How can a small helical protein cover a patch of greasy side chains while also satisfying the exposed backbone and acidic groups around it? That is the problem posed by this site on shikimate kinase from Actinomycetaceae. All structures and binding outcomes here are computational predictions, and none has been measured.

Target sequence: MTSTIILIGVSGAGKSDIARAIAAQSGLELHEFEESFENVMGEDDSQFLVRRGEAQYEEAALRVAMDLLDREGVITLAPGVACTQKVGEKLRVLRAEGALVVEVFADISTLMRRTGLNAPRSVALGPTRKIFTDMVAAYRADFAGLADLVIDTSLSKPEHVAARVLAFNG

Starting binder, a 64-residue minibinder: MDEDEEKFKKLMRKFAEDPDPEILQELARLAERRLEKADEEGDEEKTKIVSKEWKAVLKMLLRK

In silico complex, binder last:
């Protein structure tokens, strides 16, 4: 039985809270992408993206992700890097070796609320929501086939999702 | 030129220096307002410009 659980999903789906709950319930070590990025690169990942641009961010994110995937415990990955060919191939190898890969997602309204987007009803019919929805759909399409378990977190507390993940693995 | 455009650029520079989540939320509110306004006015050129701003903010919000 592997002691490695890897969470993928867009921000607002609950990756960080669920990862912490899994670690708390299982005793597994926690390895979060954002903290590892800052430790390896010396600056916040959002700051890095704004200051250095997308191409440099993608290269740095890949390096951080590959380092994380060599560890054991509960690992979270940023959604963009999880979609790369190299990470996808590594995840397939890790799954074949017994690691559990979990995608967490939520409905659009839940994701918008959890990321701090409280648009009025009129905006719900406009381009802001459409662009958000298209971006989420693109990430989710790219995640297809990567995970052993796919969980809708819209109506679930992190502790309950964590229990489901641990029960799935046995 | 545009007062909101200048504010957006200033906030982006501020965020690059200090990645405060509250600055990111200000960026999101401003980008959202600017995009909805450009769309309501039917300004296709401005809508293209501010759509890129909104996407940039969303990349920061969603990629975690």
């Amino acid at each position: 039985m592997t002691s490695t659980i890897i969470l993928i999903g867009v921000s607002g789906a609950g990756k960080s809270d669920i990862a912490r709950a899994i670690a708390a319930q299982s005793g597994l070590e926690l390895h979060e992408f954002e903290e590892s990025f800052e430790n390896v690169m010396g600056e916040d990942d959002s700051q890095f993206l704004v200051r250095r641009g997308e191409a440099q961010y993608e290269e740095a994110a890949l390096r951080v992700a590959m380092d994380l995937l060599d560890r054991e415990g509960v690992i979270t990955l940023a959604p963009g890097v999880a979609c790369t060919q190299k990470v996808g191939e590594k995840l397939r190898v890790l799954r074949a070796e017994g690691a559990l890969v979990v995608e967490v997602f939520a409905d659009i309204s839940t994701l918008m609320r959890r990321t701090g987007l409280n648009a009025p009803r009129s905006v719900a019919l406009g381009p802001t929501r459409k662009i958000f929805t298209d971006m989420v759909a693109a990430y989710r399409a790219d995640f297809a086939g990567l995970a052993d378990l796919v969980i809708d977190t819209s109506l679930s507390k992190p502790e309950h999702v964590a229990a489901r993940v641990l029960a799935f693995n046995g | 030129m545009d007062e909101d455009e200048e504010k957006f650029k200033k906030l982006m520079r501020k965020f690059a220096e200090d990645p405060d989540p509250e600055i990111l939320q200000e960026l999101a509110r401003l980008a959202e307002r600017r995009l909805e306004k450009a769309d309501e006015e039917g300004d296709e050129e401005k809508t293209k410009i501010v759509s890129k701003e909104w996407k940039a903010v969303l990349k920061m919000l969603l990629r975690k």

Each design mutates the incumbent, the best binder so far, and its mutations are carried forward only if it takes the incumbent's place.

What does Leu35→Ile/Leu62→Phe do to the starting binder?

Result: The score is essentially unchanged, and the starting binder stays. In helix 2, Ile35 keeps target Pro127 but loses Thr128. In helix 3, Phe62 retains leucine's hydrophobic partners and adds target Val10 and Pro79. The binder shifts, however, and helix 1 loses packing against target Val50, which may offset the additions.

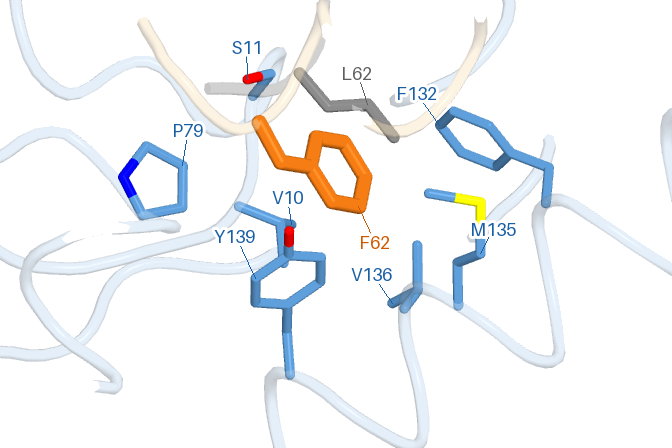
Leu62→Phe near target Val10, Pro79 and Phe132, with the old side chain gray, the new one orange and target residues blue. Only one of the repeated predictions is pictured each time, with dashes for its possible hydrogen bonds; the text counts only contacts that most of the models share.

How does Leu35→His/Leu58→Tyr fare?

Result: It is a large predicted loss. Binder Leu35 lay against target Pro127 and Thr128, and Leu58 against target Ile131, Phe132 and Met135. The mutant cannot be placed reliably, so a poor match between polar rings and these largely nonpolar surfaces is only an inference.

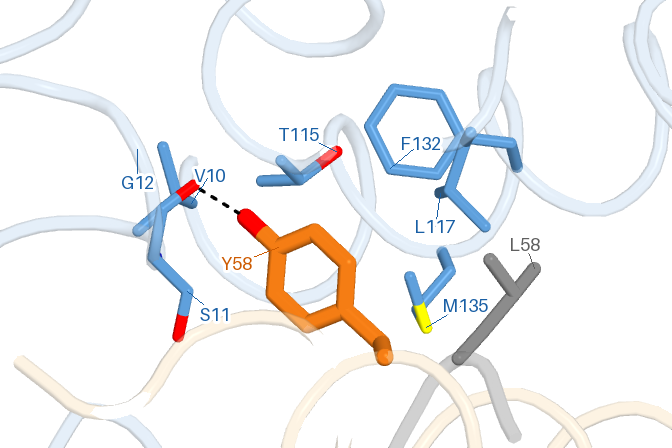
Leu58→Tyr with target Leu117, Phe132 and Met135.

What follows from Trp54→Tyr/Arg63→Asn, both in helix 3?

Result: The modelled interaction gets much stronger, and this becomes the incumbent. Tyr54 preserves tryptophan's packing on target Thr128 and Ile131 and its hydrogen bond to the Thr128 backbone. Where Arg63 leaned on target Tyr57, Asn63 hydrogen-bonds to it and to the Gly80 backbone, while touching Pro79. A short amide may suit this spot, but neither mutation is tested alone.

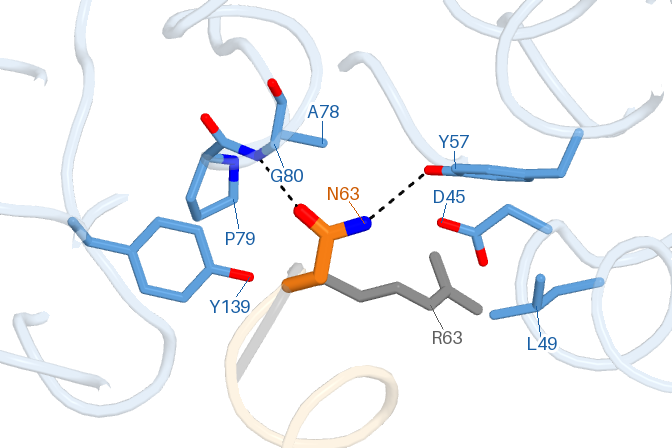
Arg63→Asn with target Tyr57, Pro79 and Gly80.

What is the effect of Ala16→Gly/Lys55→Arg?

Result: The pair is predicted to be harmless, but is not kept. Binder residue 16, in helix 1, bonds to target Gln47 and Arg51 through its backbone, which glycine also supplies. Arg55, like lysine, has a long aliphatic stem to rest on target Ile131 and Met135.

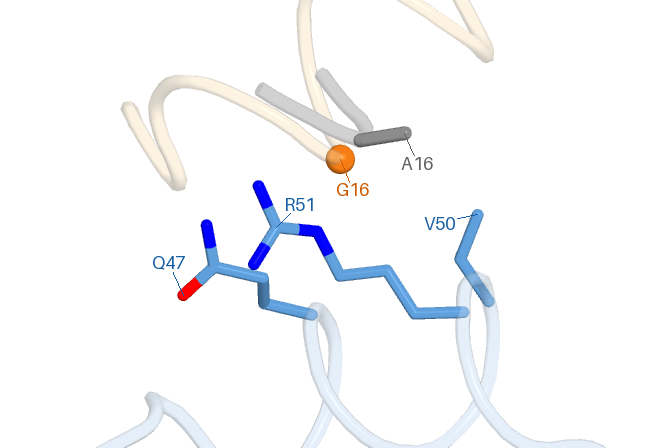
Ala16→Gly with target Gln47, Val50 and Arg51.

What happens with Glu32→Lys/Leu35→Lys in helix 2?

Result: The design is far inferior by the score. Glu32 packed on target Leu117, Asn118 and Thr128 and hydrogen-bonded to Asn118, while binder Leu35 covered target Pro127. No dependable arrangement emerges with the lysines. Positive charge may be unwelcome here, though either mutation could be responsible.

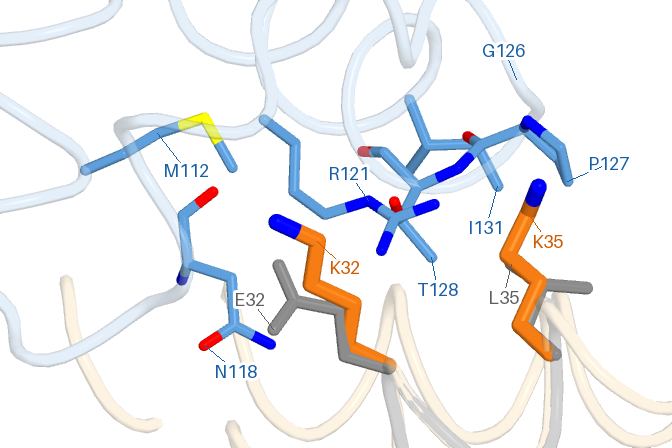
Glu32→Lys/Leu35→Lys laid onto the earlier design's pose, with target Asn118, Arg121, Pro127 and Thr128.

How does Glu32→His/Met60→Asn compare?

Result: It is predicted to impair binding. His32 hydrogen-bonds to target Thr128 but gives up Leu117 and Asn118. In helix 3, Asn60 trades methionine's contact with target Val50 for packing on Leu49 and hydrogen bonds to Ser46. The new polar contacts may not repay the cost of shedding water.

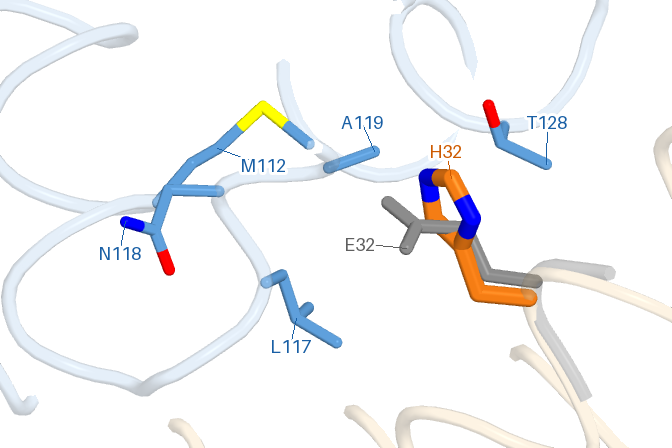
Glu32→His with target Leu117, Asn118 and Thr128.

What does Glu32→Gln do alone?

Result: It brings a predicted gain and is carried forward. Gln32 still packs on target Leu117 and Thr128, although the bonds to Asn118 are absent in this model. Glutamine is nearly glutamate's shape, so the likely benefit is removing a charge from a partly buried position.

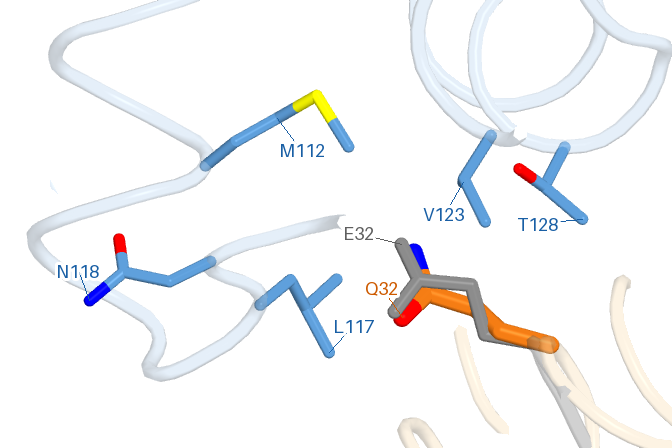
Glu32→Gln with target Leu117, Asn118 and Thr128.

What comes of Gln25→Asn/Leu62→Thr?

Result: The modelled interaction gets much weaker. In helix 2, the shorter Asn25 hardly reaches target Thr115, on which glutamine rested. Thr62 keeps the backbone bond to target Ser11 and contact with Phe132, but loses Val136 and Tyr139. A small polar side chain probably underfills this hydrophobic pocket, though both mutations may contribute.

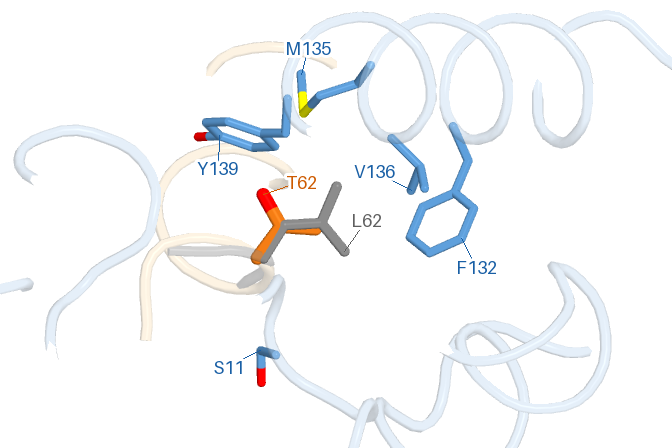
Leu62→Thr with target Ser11, Phe132, Val136 and Tyr139.

How does the binder respond to Glu17→His/Glu36→Met?

Result: The score holds level, and the incumbent stays. His17 only grazes target Gln47, losing the backbone hydrogen bond made by glutamate. Met36 keeps target Val123 but leaves Thr128. Neither lost contact appears essential.

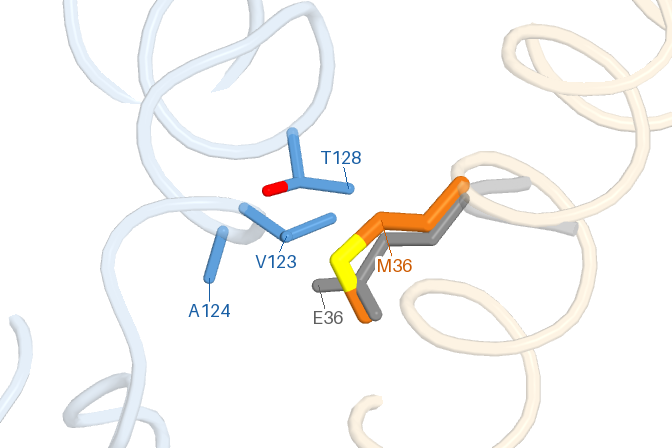
Glu36→Met with target Val123, Ala124 and Thr128.

What about Met60→Val/Lys64→Ser, near the binder's C terminus?

Result: This design is superior by the score and becomes the incumbent. Val60 packs on target Ser46 and Leu49, where methionine met Ser46 and Val50. Ser64 makes little contact, surrendering lysine's salt bridges to target Asp44 and Asp45, while binder Lys59 gains a salt bridge to target Glu58. The helix end may seat better, but the credit cannot be divided.

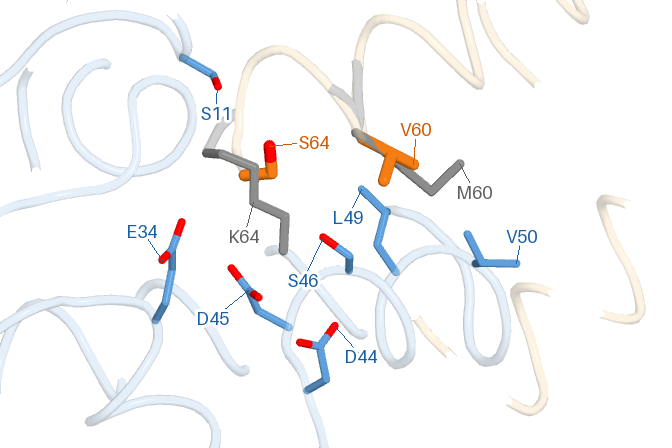
Met60→Val/Lys64→Ser with target Asp44, Asp45, Ser46 and Leu49.

What does Phe15→Val do in helix 1?

Result: It is predicted to be neutral and is not adopted. Val15 loses the ring's contact with target Ser46 but keeps Val50, which binder Val60 now also touches. A smaller nonpolar group seems sufficient here.

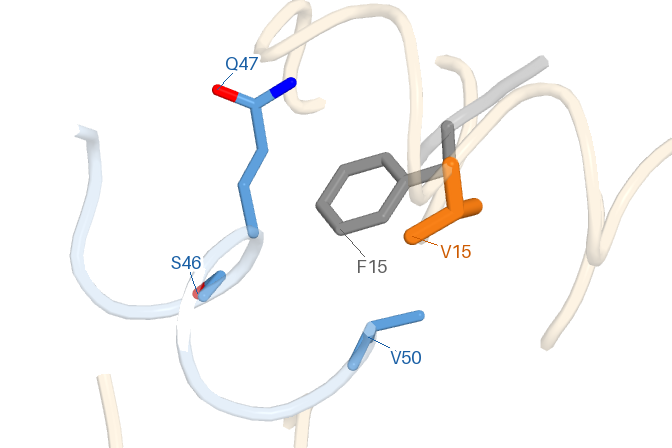
Phe15→Val with target Ser46, Gln47 and Val50.

How does Pro19→Gly/Ser64→Lys turn out?

Result: It is a predicted loss. Binder Pro19, in a loop, packed on target Asp44 and Gln47, whereas glycine scarcely brushes Gln47 and may loosen the loop. The restored Lys64 bonds through its backbone to target Ser11 and Lys15 without recovering its salt bridges, and binder Lys59 loses its bridge to target Glu58.

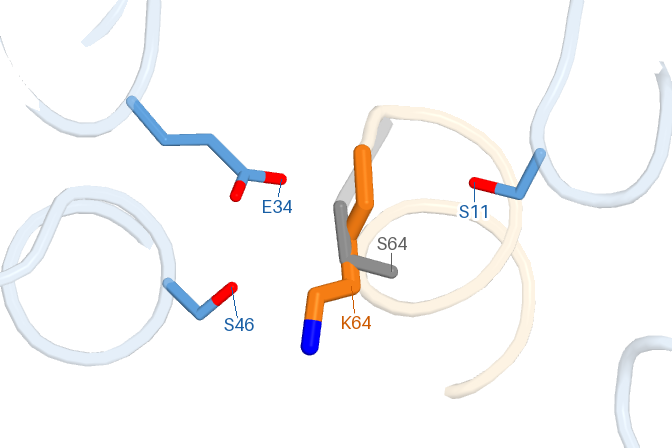
Ser64→Lys with target Ser11, Glu34 and Ser46.

What is the outcome of Asp18→Thr/Val57→Ala?

Result: The pair is predicted to be very harmful. Binder Asp18, in the loop, only skimmed target Gln47, and neither Val57 in helix 3 nor either replacement holds a lasting target contact. Direct contacts therefore do not explain the loss, although elsewhere binder Glu36 lets go of target Thr128.

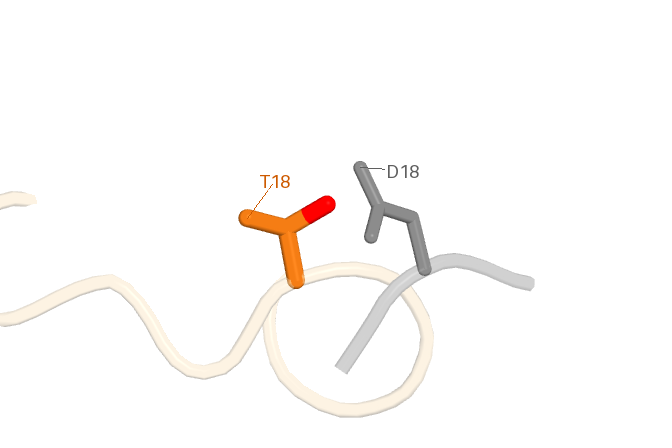
Asp18→Thr, with no target residue close enough to be drawn.

And what of Asp18→Thr/Lys55→Arg?

Result: Predicted binding is about the same, so the incumbent remains. Thr18 stays at the fringe of target Gln47, and Arg55 keeps lysine's packing on target Ile131 and Met135. Tolerance of Thr18 here points to Val57→Ala as the previous design's problem, perhaps through weaker packing within the binder.

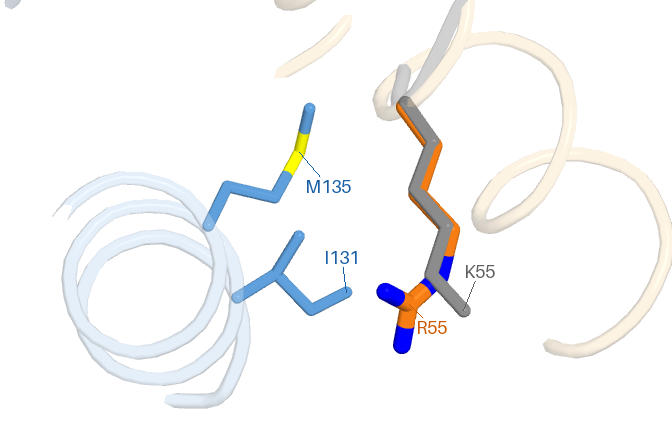
Lys55→Arg with target Ile131 and Met135.

Where does Gln32→Ile/Lys59→Trp lead?

Result: It is predicted to impair binding severely. In the incumbent, Gln32 packs on target Leu117 and Thr128 and bonds to the Asn118 backbone, while isoleucine keeps only Thr128. Trp59 exchanges lysine's salt bridges with target Glu54 and Glu58 for packing on Leu49 and Tyr57. Added hydrophobic surface apparently cannot replace these polar pairings.

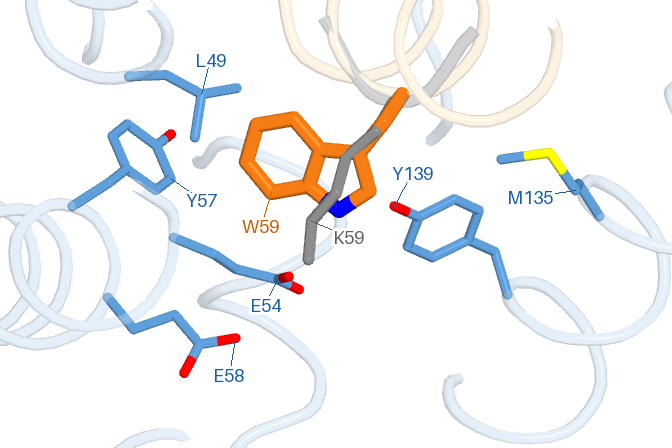
Lys59→Trp with target Leu49, Glu54, Tyr57 and Glu58.

What does Leu58→Phe do by itself?

Result: A large predicted loss follows. The ring keeps leucine's contacts with target Phe132 and Met135 and adds Leu117 and Ile131. Yet binder Arg29 and Gln32 lose their hold on the target loop from Gly116 to Asn118. The extra bulk probably displaces these neighbours, which would also fit the earlier design containing Tyr58.

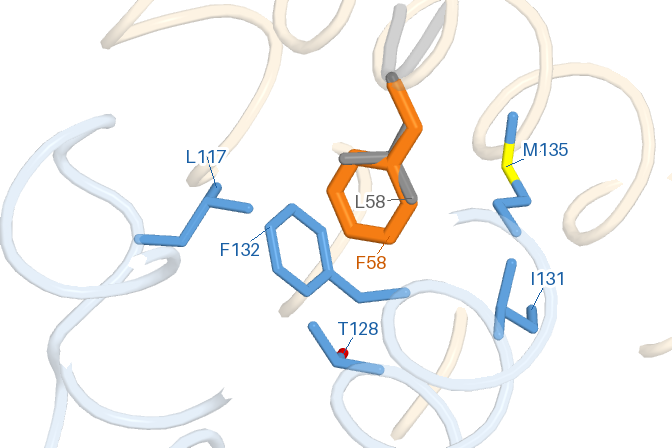
Leu58→Phe with target Leu117, Ile131, Phe132 and Met135.

How does Ala28→Leu/Leu62→Lys perform?

Result: By the score it is far inferior. The binder adopts a different pose, with Lys62 pairing with target Glu54 and Glu58 instead of filling leucine's hydrophobic pocket. Leu28 loses even alanine's faint contact with target Leu117. The cost of burying a charge plausibly drives the rearrangement, though Leu28 may share the blame.

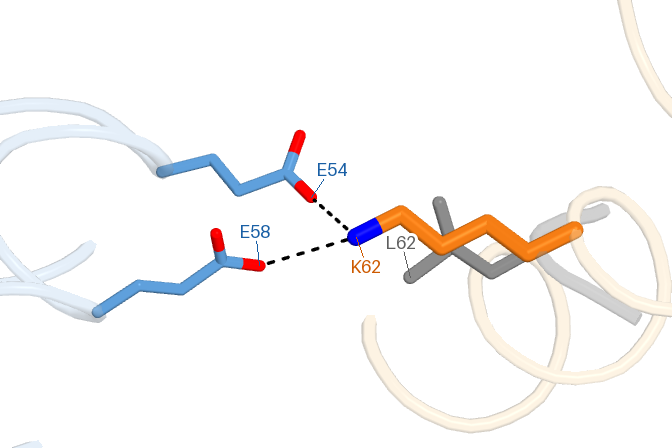
Leu62→Lys with target Glu54 and Glu58, the old binder laid onto the new pose.

What changes with Ala16→Ile/Leu62→Ile?

Result: The modelled interaction gets weaker. Ile16 adds packing on target Val50 and Arg51, but Ile62 loses target Val136, and binder Lys59 loses its bridge to target Glu58. Isoleucine branches closer to the backbone than leucine and may fit the pocket less well, although its effect is not isolated.

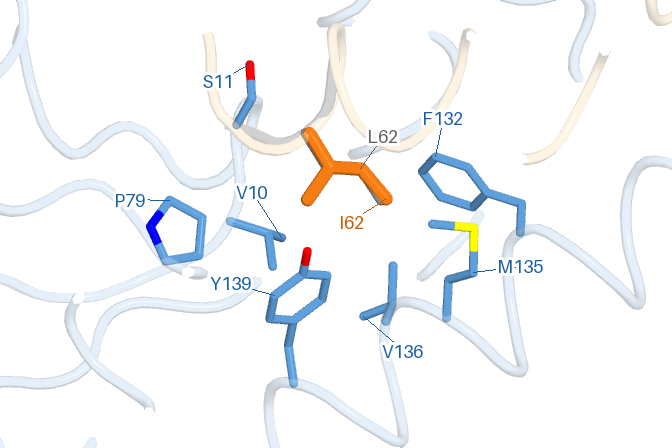
Leu62→Ile with target Val10, Phe132, Val136 and Tyr139.

The best design overall carries Glu32→Gln/Trp54→Tyr/Met60→Val/Arg63→Asn/Lys64→Ser. It is far superior to the start by the score, and its interface is predicted with confidence.

Final sequence: MDEDEEKFKKLMRKFAEDPDPEILQELARLAQRRLEKADEEGDEEKTKIVSKEYKAVLKVLLNS

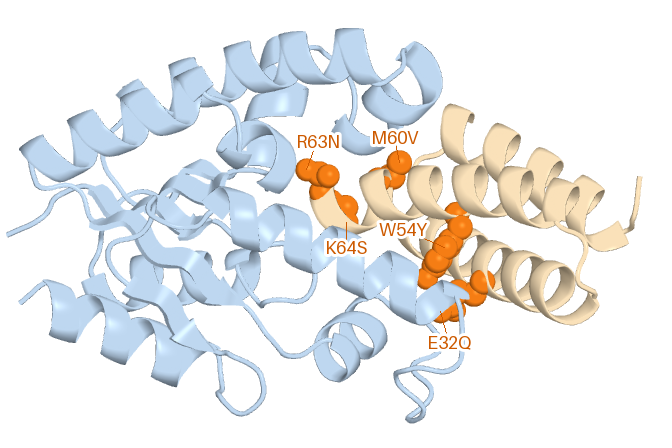
The final complex, with the target pale blue, the binder pale orange and side chains that differ from the start as orange spheres.

The predictions favor a binder whose helix 3 carries the interface with closely fitted hydrophobic groups. Leu58 suits target Phe132 and Met135, and Leu62 suits the pocket those residues form with Val10, Val136 and Tyr139. Designs with aromatic rings at binder position 58, or threonine, lysine or isoleucine at 62, lose ground, while one with Phe62 holds level. Binder Val57 seems worth keeping despite making no steady target contact.

Around this core, the models favor neutral Gln32 against target Leu117 and Asn118, a nonpolar residue at binder position 35 over target Pro127, and Lys59 facing target Glu54 and Glu58. On the binder, Tyr54 with Asn63 and compact Val60 with Ser64 are each favored as pairs, while positions 15, 17, 18, 36 and 55 tolerate the replacements tried. The predictions argue against lysines at 32 and 35 together, and against gaining hydrophobic contact at the expense of the surrounding hydrogen bonds and salt bridges.